Student: The target is an IDEAL domain-containing protein from Bacillaceae: MDVNGKIIQGEFDRINDEFVLNQVKHFTTQSTLNKDQMDSIYDYLMNHKDEEDGQILTLNEQMLVRLSQEESSQFIEDLNQIRDLYE
The starting antibody Fv is: VH: QVQLVQSGAEVKKPGSSVKVSCKASGYTSRSRMISWVRQAPGQGLEYLGIIFPQQGKTNYNEKFKGRVTITADKSTSTAYMELSSLRSEDTAVYYCARIFVRSEESGTGGVVWGQGTMVTVSS VL: DVVMTQSPLSLPVTLGQPASISCRSSQSLVDPEGVTQLYWFQQRPGQSPRRLIYEVSNRASGVPDRFSGSGSGTDFTLKISRVEAEDVGVYYCMQSLQLPLTFGQGTKLEIK

In silico complex, binder last:
């Protein structure tokens, strides 16, 4: 099942109960996230959502992705949609 | 108005270790990524590594892999860099810095360097 | 790793004259969003480095407008239109496209 959010894109695998994250903003990745990993990302972003400087994440332990405060909020919204897909 | 304050100068013998602290203060004193860079006398800047405390991740320069350990204490907004098996060539000023910040438009805002910590390794 | 190469390494300049420092990267510094991740730092004698220019051409707050940055892809330039006594120091380019972070060798600017 394809998921096309404001910040992230990917596919939800209903058989394995996992989300395959393919893109963050314009940055391509391929990461498989179970419910616990998804919840960890969500909780981290929620705990830091008020930071005016936004966030900086790494993809594949090398590529640096910058998220504004607004982009972080949009990421949280995207994660809310996906979190409901897990059993 | 973010400041990075480092621990004081150290004199060490070859083969020992040194641990330098870097405490962040100011309105954005929450745990943020901290880069470590050194500068030998009369030489240029050399990347040692970086910690992303929010993600629990580190990255190290391959040259120092196995000798450098970077940690952070989120509760005190303090990062640490430990360099082991010291050699005379490790004599340098060691800096911590917040090089990457999203807030590009704040005054002296997001990019800041600590004052440096002189580490002297001598017999 | 991305290799950063500066020239010249030593730059004696007459007060009031322009100065130009070149930086070249071993690969494009353009990220997937089209932003070029190239920075310039200044280190005055006895001081910590400070940021001059971010993302090729944007002056950091408090940096005089006599400093300008330009370039694209792999070839970058820092210019000082009229060198003043307080500009003495070492200038470094740095890439932040990917880890590890890498710096140029530094350009030492001196007044003749």
């Amino acid at each position: 099942m394809d998921v096309n959010g404001k910040i992230i894109q990917g596919e939800f695998d209903r058989i394995n109960d996992e989300f395959v994250l393919n893109q963050v903003k314009h940055f391509t990745t391929q990461s498989t996230l179970n419910k616990d990993q998804m919840d960890s990302i969500y909780d981290y972003l929620m705990n830091h959502k008020d930071e005016e400087d936004g966030q900086i994440l790494t993809l594949n332990e090398q590529m640096l992705v910058r998220l504004s405060q607004e982009e972080s909020s949009q990421f949280i919204e995207d994660l809310n949609q996906i979190r409901d897909l897990y059993e | 108005q973010v400041q990075l304050v480092q621990s004081g100068a150290e004199v060490k013998k070859p083969g020992s270790s040194v641990k330098v602290s870097c405490k962040a203060s100011g309105y954005t004193s929450r745990s943020r990524m901290i880069s470590w860079v050194r500068q030998a006398p009369g030489q240029g800047l050399e990347y040692l590594g970086i910690i992303f405390p929010q993600q629990g991740k580190t990255n190290y320069n391959e040259k120092f892999k196995g000798r450098v350990t970077i940690t952070a204490d989120k509760s005190t907004s303090t990062a640490y860099m430990e360099l082991s098996s010291l050699r005379s060539e490790d004599t340098a000023v060691y800096y911590c810095a917040r090089i990457f910040v999203r807030s590009e438009e704040s005054g002296t805002g997001g990019v800041v360097w600590g004052q440096g910590t002189m580490v002297t390794v001598s017999s | 790793d991305v290799v950063m190469t500066q020239s010249p390494l030593s730059l004696p300049v007459t007060l009031g004259q322009p100065a130009s420092i070149s930086c070249r990267s071993s690969q494009s510094l353009v990220d997937p969003e089209g932003v070029t991740q190239l920075y310039w730092f200044q280190q005055r004698p006895g001081q910590s480095p400070r940021r001059l220019i971010y993302e090729v051409s944007n002056r950091a707050s408090g940096v005089p407008d006599r400093f300008s940055g330009s370039g694209s892809g792999t070839d970058f330039t820092l210019k000082i239109s009229r060198v003043e006594a307080e500009d003495v120091g070492v200038y470094y380019c740095m890439q932040s496209l990917q880890l590890p972070l890498t710096f140029g060798q530094g350009t030492k600017l001196e007044i003749k």

Tutor: All structures and binding effects here are computed predictions, not measurements.

Student: With each chain numbered sequentially, H: and L: marking heavy and light, and target residues unprefixed, what does L:E33H/L:Q37D do?

Tutor: Predicted affinity is lower than the starting design's. L:E33 forms a salt bridge with K25 and rests against H26 and F27, while L:Q37 grazes R66. Losing that charge pair may hurt, but the variant cannot be placed reliably.

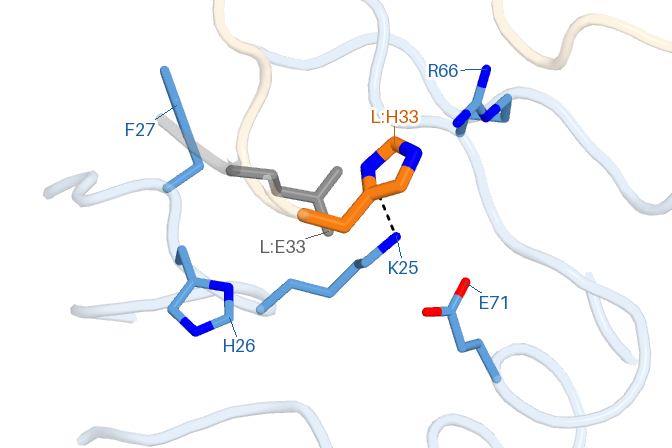
L:E33H near K25, H26 and F27, with the old side chain gray, the new orange and target residues blue. Only one of the repeated predictions is pictured each time, with dashes for its possible hydrogen bonds; the text counts only contacts that most of the models share.

Student: What about L:Y39L/L:L99R?

Tutor: A predicted loss, again with an uncertain pose. L:Y39 only brushes R66, but L:L99 hydrogen-bonds to Q62 through its backbone and lies against L64. Arginine may suit that nonpolar neighbor poorly.

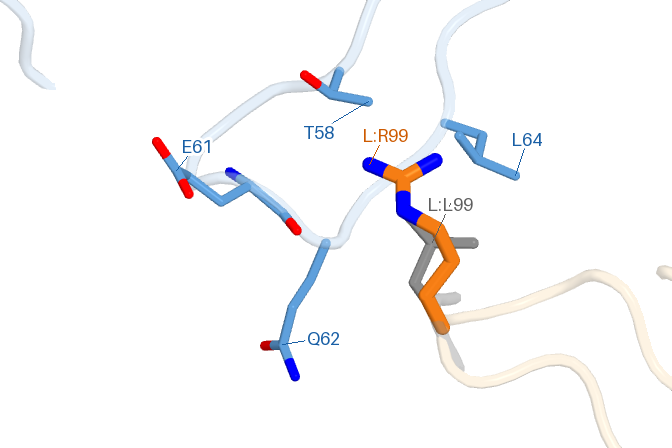
L:L99R, overlaid on the earlier pose, near Q62 and L64.

Student: And H:Q55H/H:F100L?

Tutor: Predicted affinity is higher, making this the working design. H:H55 meets Y44, whereas glutamine has no steady partner. H:L100 keeps L64 but releases I56. Hydrogen bonds also appear from H:S31 to E51 and from H:R102 to the D53 backbone. Either mutation could be responsible.

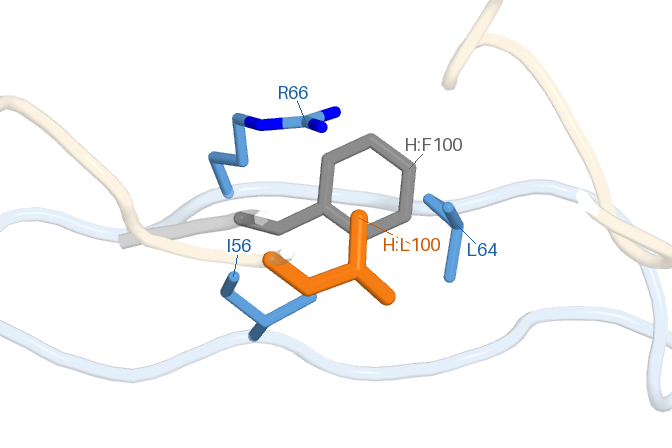
H:F100L beside I56, L64 and R66.

Student: How does H:R102Y/L:P32Y compare?

Tutor: It has lower predicted affinity. The mutations replace H:R102, which lies along D53 and R66 through S68, and L:P32, which sits against H26 and F27. Tyrosine rings may fit badly, though no dependable pose shows how.

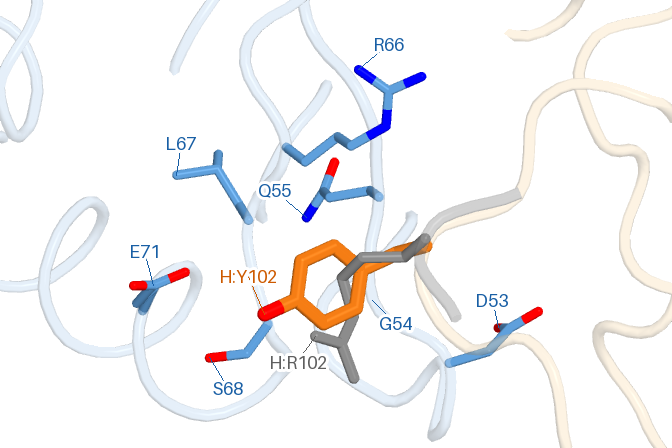
H:R102Y near D53, R66, L67 and S68.

Student: What happens with L:Y39F/L:S96G?

Tutor: Predicted affinity is about level, so the working design stays. L:F39 still skims R66. Glycine keeps the backbone hydrogen bond to R66 but loses serine's side-chain bond, suggesting that neither hydroxyl is essential.

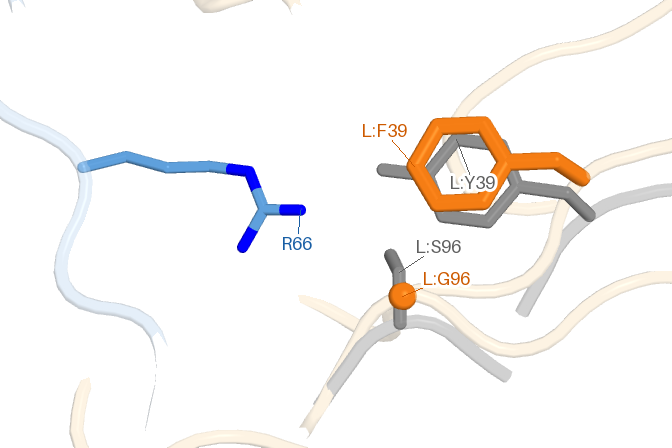
L:S96G and L:Y39F around R66.

Student: And H:S31I/L:P32F?

Tutor: A large predicted loss. Isoleucine cannot make serine's hydrogen bond to E51, and phenylalanine may crowd the H26 and F27 loop. Without a trustworthy pose this is inference, though both aromatic replacements of L:P32 accompany losses.

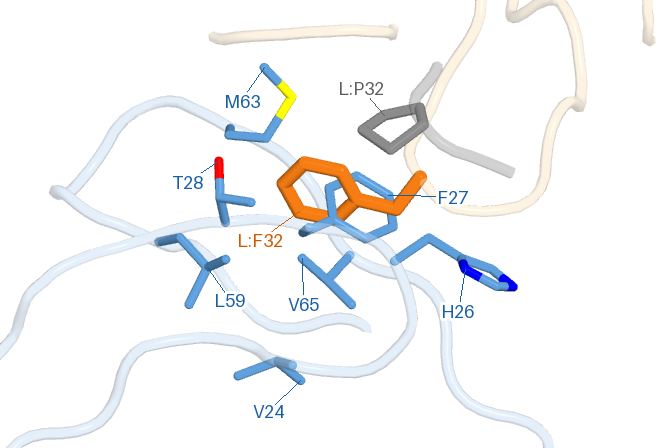
L:P32F, overlaid on the earlier pose, near H26 and F27.

Student: What does H:Q54S/H:V101Q do?

Tutor: Predicted affinity hardly moves, and neither mutation is kept. H:S54 retains Y44 but loses H48, while H:Q101 trades faint contacts with I56 and R66 for one with D53. A new hydrogen bond from L:Q37 to R66 may offset contacts that H:R102 loses.

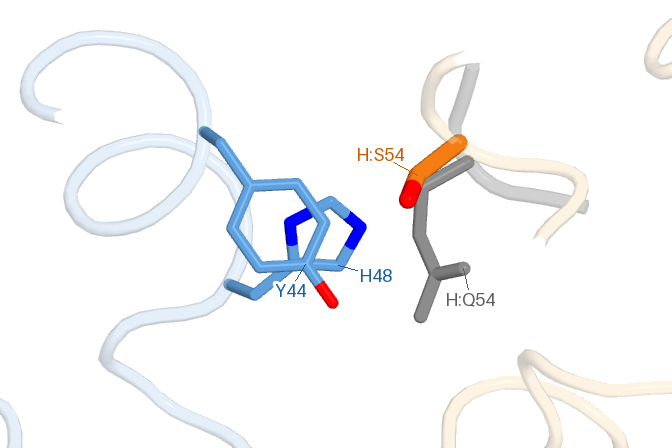
H:Q54S beside Y44 and H48.

Student: How about H:Q54I/H:H55Q?

Tutor: A large predicted gain, and this becomes the working design. Where H:Q54 touches Y44 and H48, isoleucine nestles against Y44, L45 and L57, plausibly burying a hydrophobic patch between helix and strand. The restored H:Q55 leaves Y44 for L57 and T58, hydrogen-bonding to the T58 backbone. H:R30 adds a salt bridge to D50. The two mutations' contributions cannot be separated.

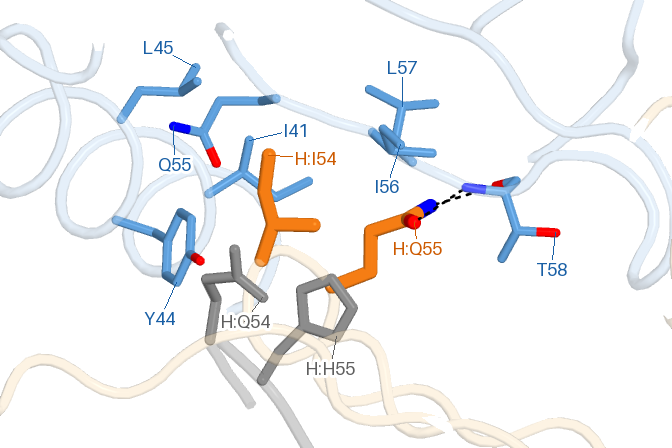
H:Q54I/H:H55Q near Y44, L45, L57 and T58, with the old binder overlaid on the new pose.

Student: What comes of H:F52I/H:K57R?

Tutor: Predicted affinity is lower. H:F52 spans L57, T58 and L64, whereas isoleucine reaches only T58, probably leaving nonpolar strand surface uncovered. H:R57, like the lysine, makes only glancing contact.

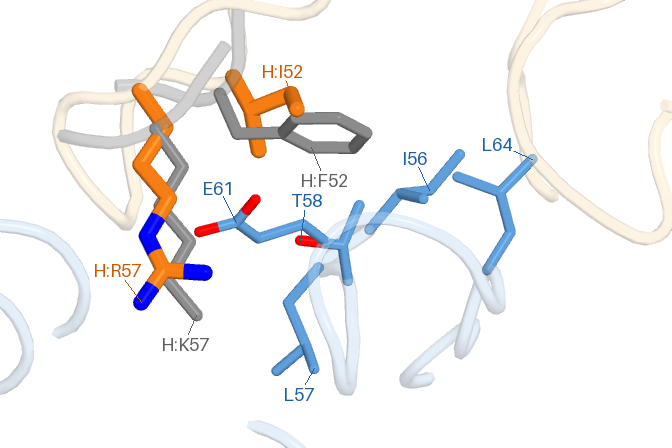
H:F52I/H:K57R near L57, T58, E61 and L64.

Student: And H:F52M/H:N59F?

Tutor: Here the predicted loss is large. Methionine holds L57 and T58 but misses L64, and H:F59 cannot reproduce asparagine's hydrogen bond to the E61 backbone. Both changes may contribute.

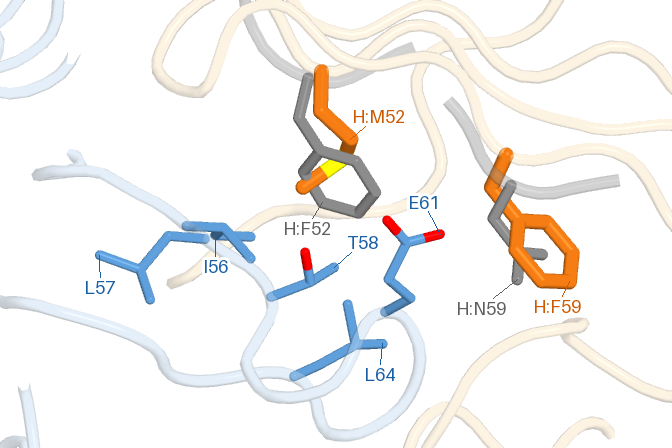
H:F52M/H:N59F near L57, T58, E61 and L64.

Student: What about H:I54Y/L:Q37Y?

Tutor: Predicted affinity is much lower. H:Y54 sits against Y44 and H48, giving up L45 and L57, perhaps because it is too bulky for that patch. L:Y37 still touches R66 but lacks glutamine's hydrogen bond to it.

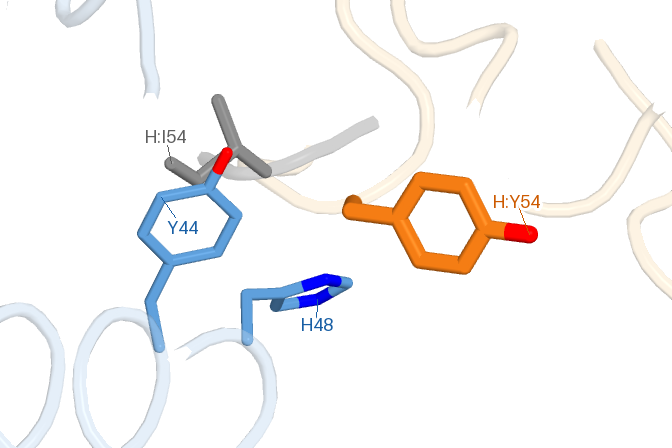
H:I54Y beside Y44 and H48, with the old binder overlaid on the new pose.

Student: How does H:S31E/H:Q55H fare?

Tutor: It gives a large predicted loss. H:E31 keeps a backbone hydrogen bond to H48, loses the one to Y44, and may be repelled by the nearby acidic loop. H:H55 gives up L57 and the T58 backbone bond. This same histidine accompanies an earlier gain, so its effect may depend on its neighbors.

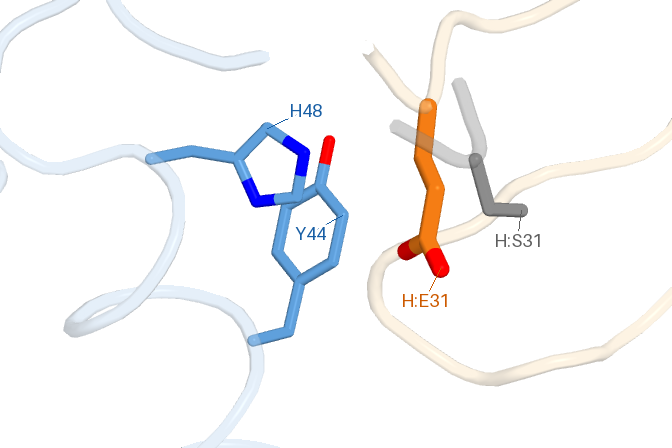
H:S31E beside Y44 and H48.

Student: And H:R32K/H:P53L?

Tutor: Lower predicted affinity. Lysine keeps the E51 salt bridge and adds one to D53, and leucine touches Y44 as proline does, so those contacts don't explain it. The cost may lie in hydrogen bonds lost from H:R30 and H:S31 to the target helix.

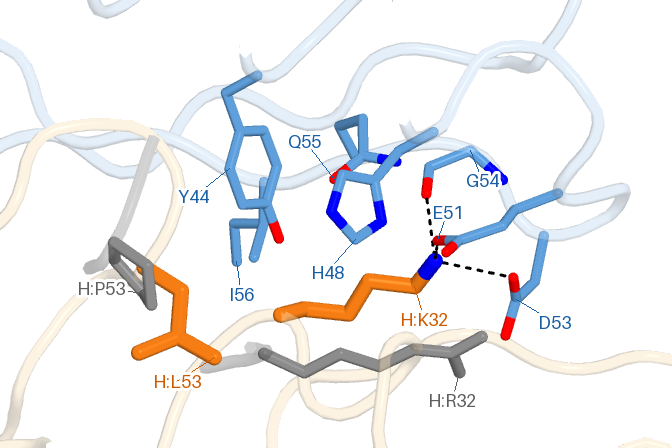
H:R32K/H:P53L near Y44, E51, D53 and G54.

Student: What if the pair is H:P53L/H:R98Y?

Tutor: Predicted affinity is far lower. H:L53 still meets Y44, and H:Y98 grazes D53 like the arginine, but H:R30 loses its links to N47, D50 and E51. Proline may help shape the binding loops, although no variant isolates it.

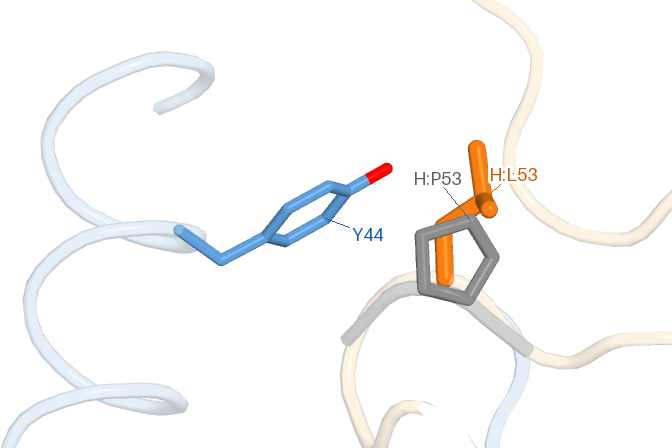
H:P53L beside Y44.

Student: What does H:M33T/L:Y39D do?

Tutor: It brings a predicted gain and becomes the working design. Threonine keeps methionine's contact with I56, while L:D39 loses tyrosine's faint touch on R66. That explains little, so the benefit may be indirect: H:R32 gains a salt bridge to D53, and L:D31 settles against F27.

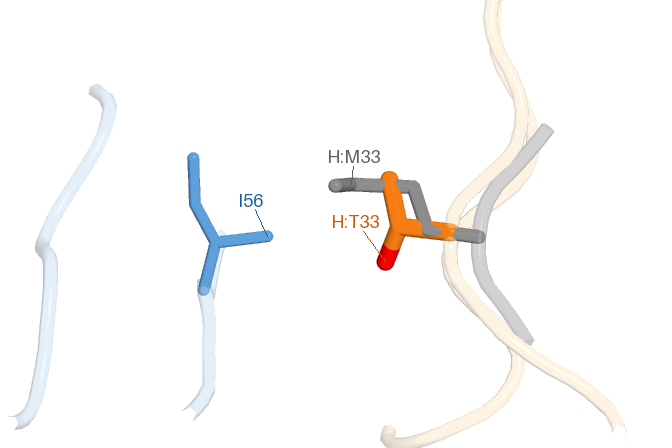
H:M33T beside I56.

Student: And H:I54L/H:N59D?

Tutor: Predicted affinity is lower. Leucine keeps I41, Y44 and L45 but exchanges L57 for the target's Q55, so side-chain branching may matter. Aspartate lacks asparagine's amide donor and loses the hydrogen bond to the E61 backbone.

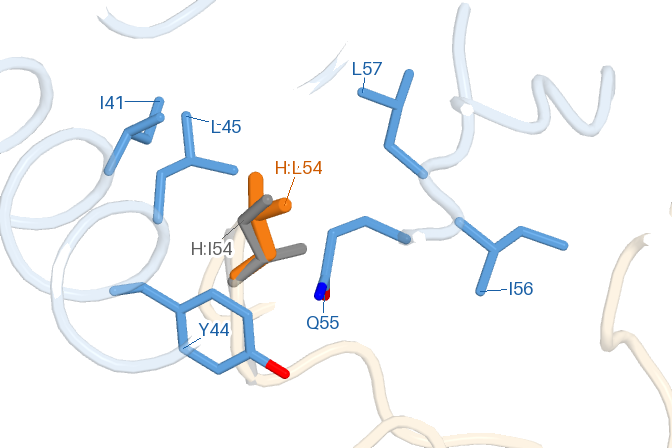
H:I54L among I41, Y44, L45, Q55 and L57.

Student: How about H:R32T/H:V101L?

Tutor: Predicted affinity is essentially unchanged, and the working design stands. Threonine forfeits the salt bridges to E51 and D53, while H:L101 extends from D53 to Q55 and I56. The added packing may compensate, or those bridges may be worth little.

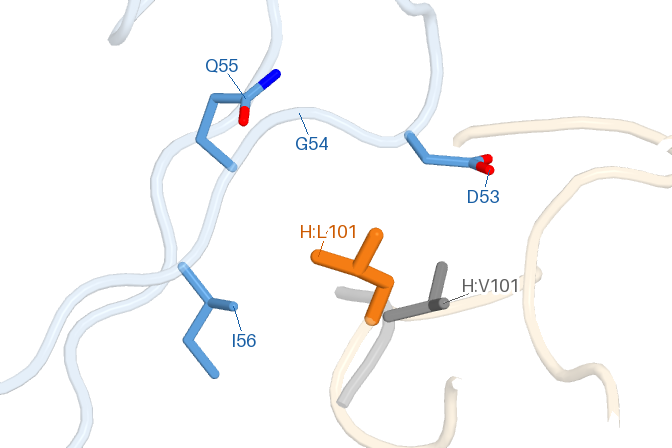
H:V101L near D53, Q55 and I56.

Student: What happens with H:T28I/H:I54F?

Tutor: A large predicted loss. Neither H:T28 nor H:I28 steadily contacts the target. H:F54 keeps isoleucine's partners and adds Q55, L67 and F75, while H:R30 loses its E51 salt bridge. The ring may strain the fit despite touching more residues.

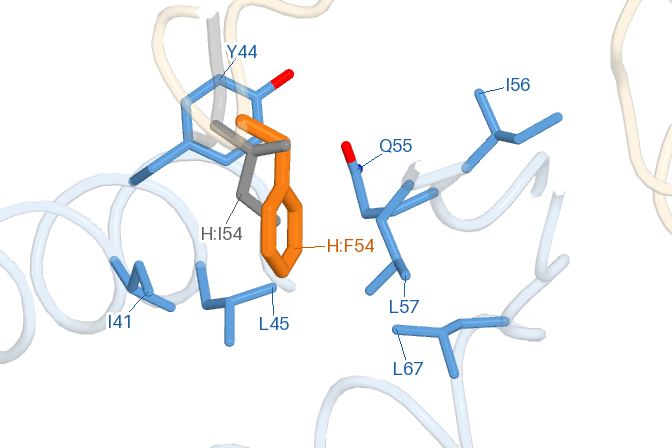
H:I54F among I41, Y44, L45, L57 and L67.

Student: Which design ranks highest overall?

Tutor: The one carrying H:M33T/H:Q54I/H:F100L/L:Y39D, with predicted affinity far higher than the start: VH: QVQLVQSGAEVKKPGSSVKVSCKASGYTSRSRTISWVRQAPGQGLEYLGIIFPIQGKTNYNEKFKGRVTITADKSTSTAYMELSSLRSEDTAVYYCARILVRSEESGTGGVVWGQGTMVTVSS VL: DVVMTQSPLSLPVTLGQPASISCRSSQSLVDPEGVTQLDWFQQRPGQSPRRLIYEVSNRASGVPDRFSGSGSGTDFTLKISRVEAEDVGVYYCMQSLQLPLTFGQGTKLEIK

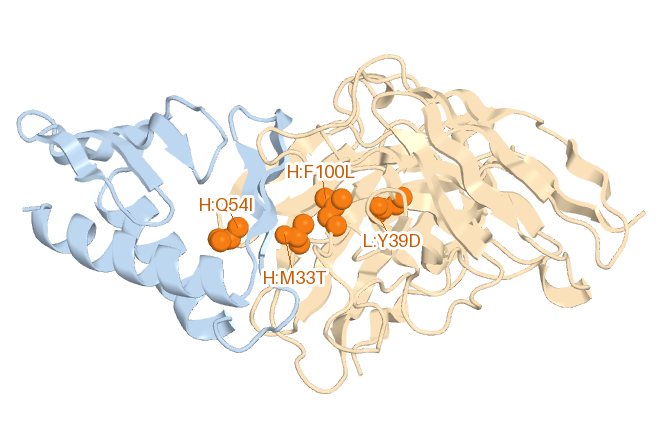
The final complex, target pale blue and binder pale orange, with side chains that differ from the start as orange spheres.

Student: So what does this target want from a binder?

Tutor: The predictions favor a closely fitted hydrophobic center, though paired mutations make each preference an inference. Branched, aliphatic H:I54 fits I41, Y44, L45 and L57, with rigid H:P53 beside it. Aromatic H:F52 covers I56 through T58 and L64, and nonpolar H:L100 and L:L99 also meet L64.

Around that center, they favor amides at H:Q55 and H:N59 for bonding to the target backbone, positive charge at H:R30 facing D50 and E51, and a small H:S31. Compact L:P32 and acidic L:E33 suit the loop from K25 to F27. H:R32, H:V101, L:Y39 and L:S96 appear more tolerant.

They disfavor aromatic rings replacing H:I54 or L:P32, leucine replacing H:P53, charge at L:L99, and giving up the H:F52 ring or the H:N59 hydrogen bond.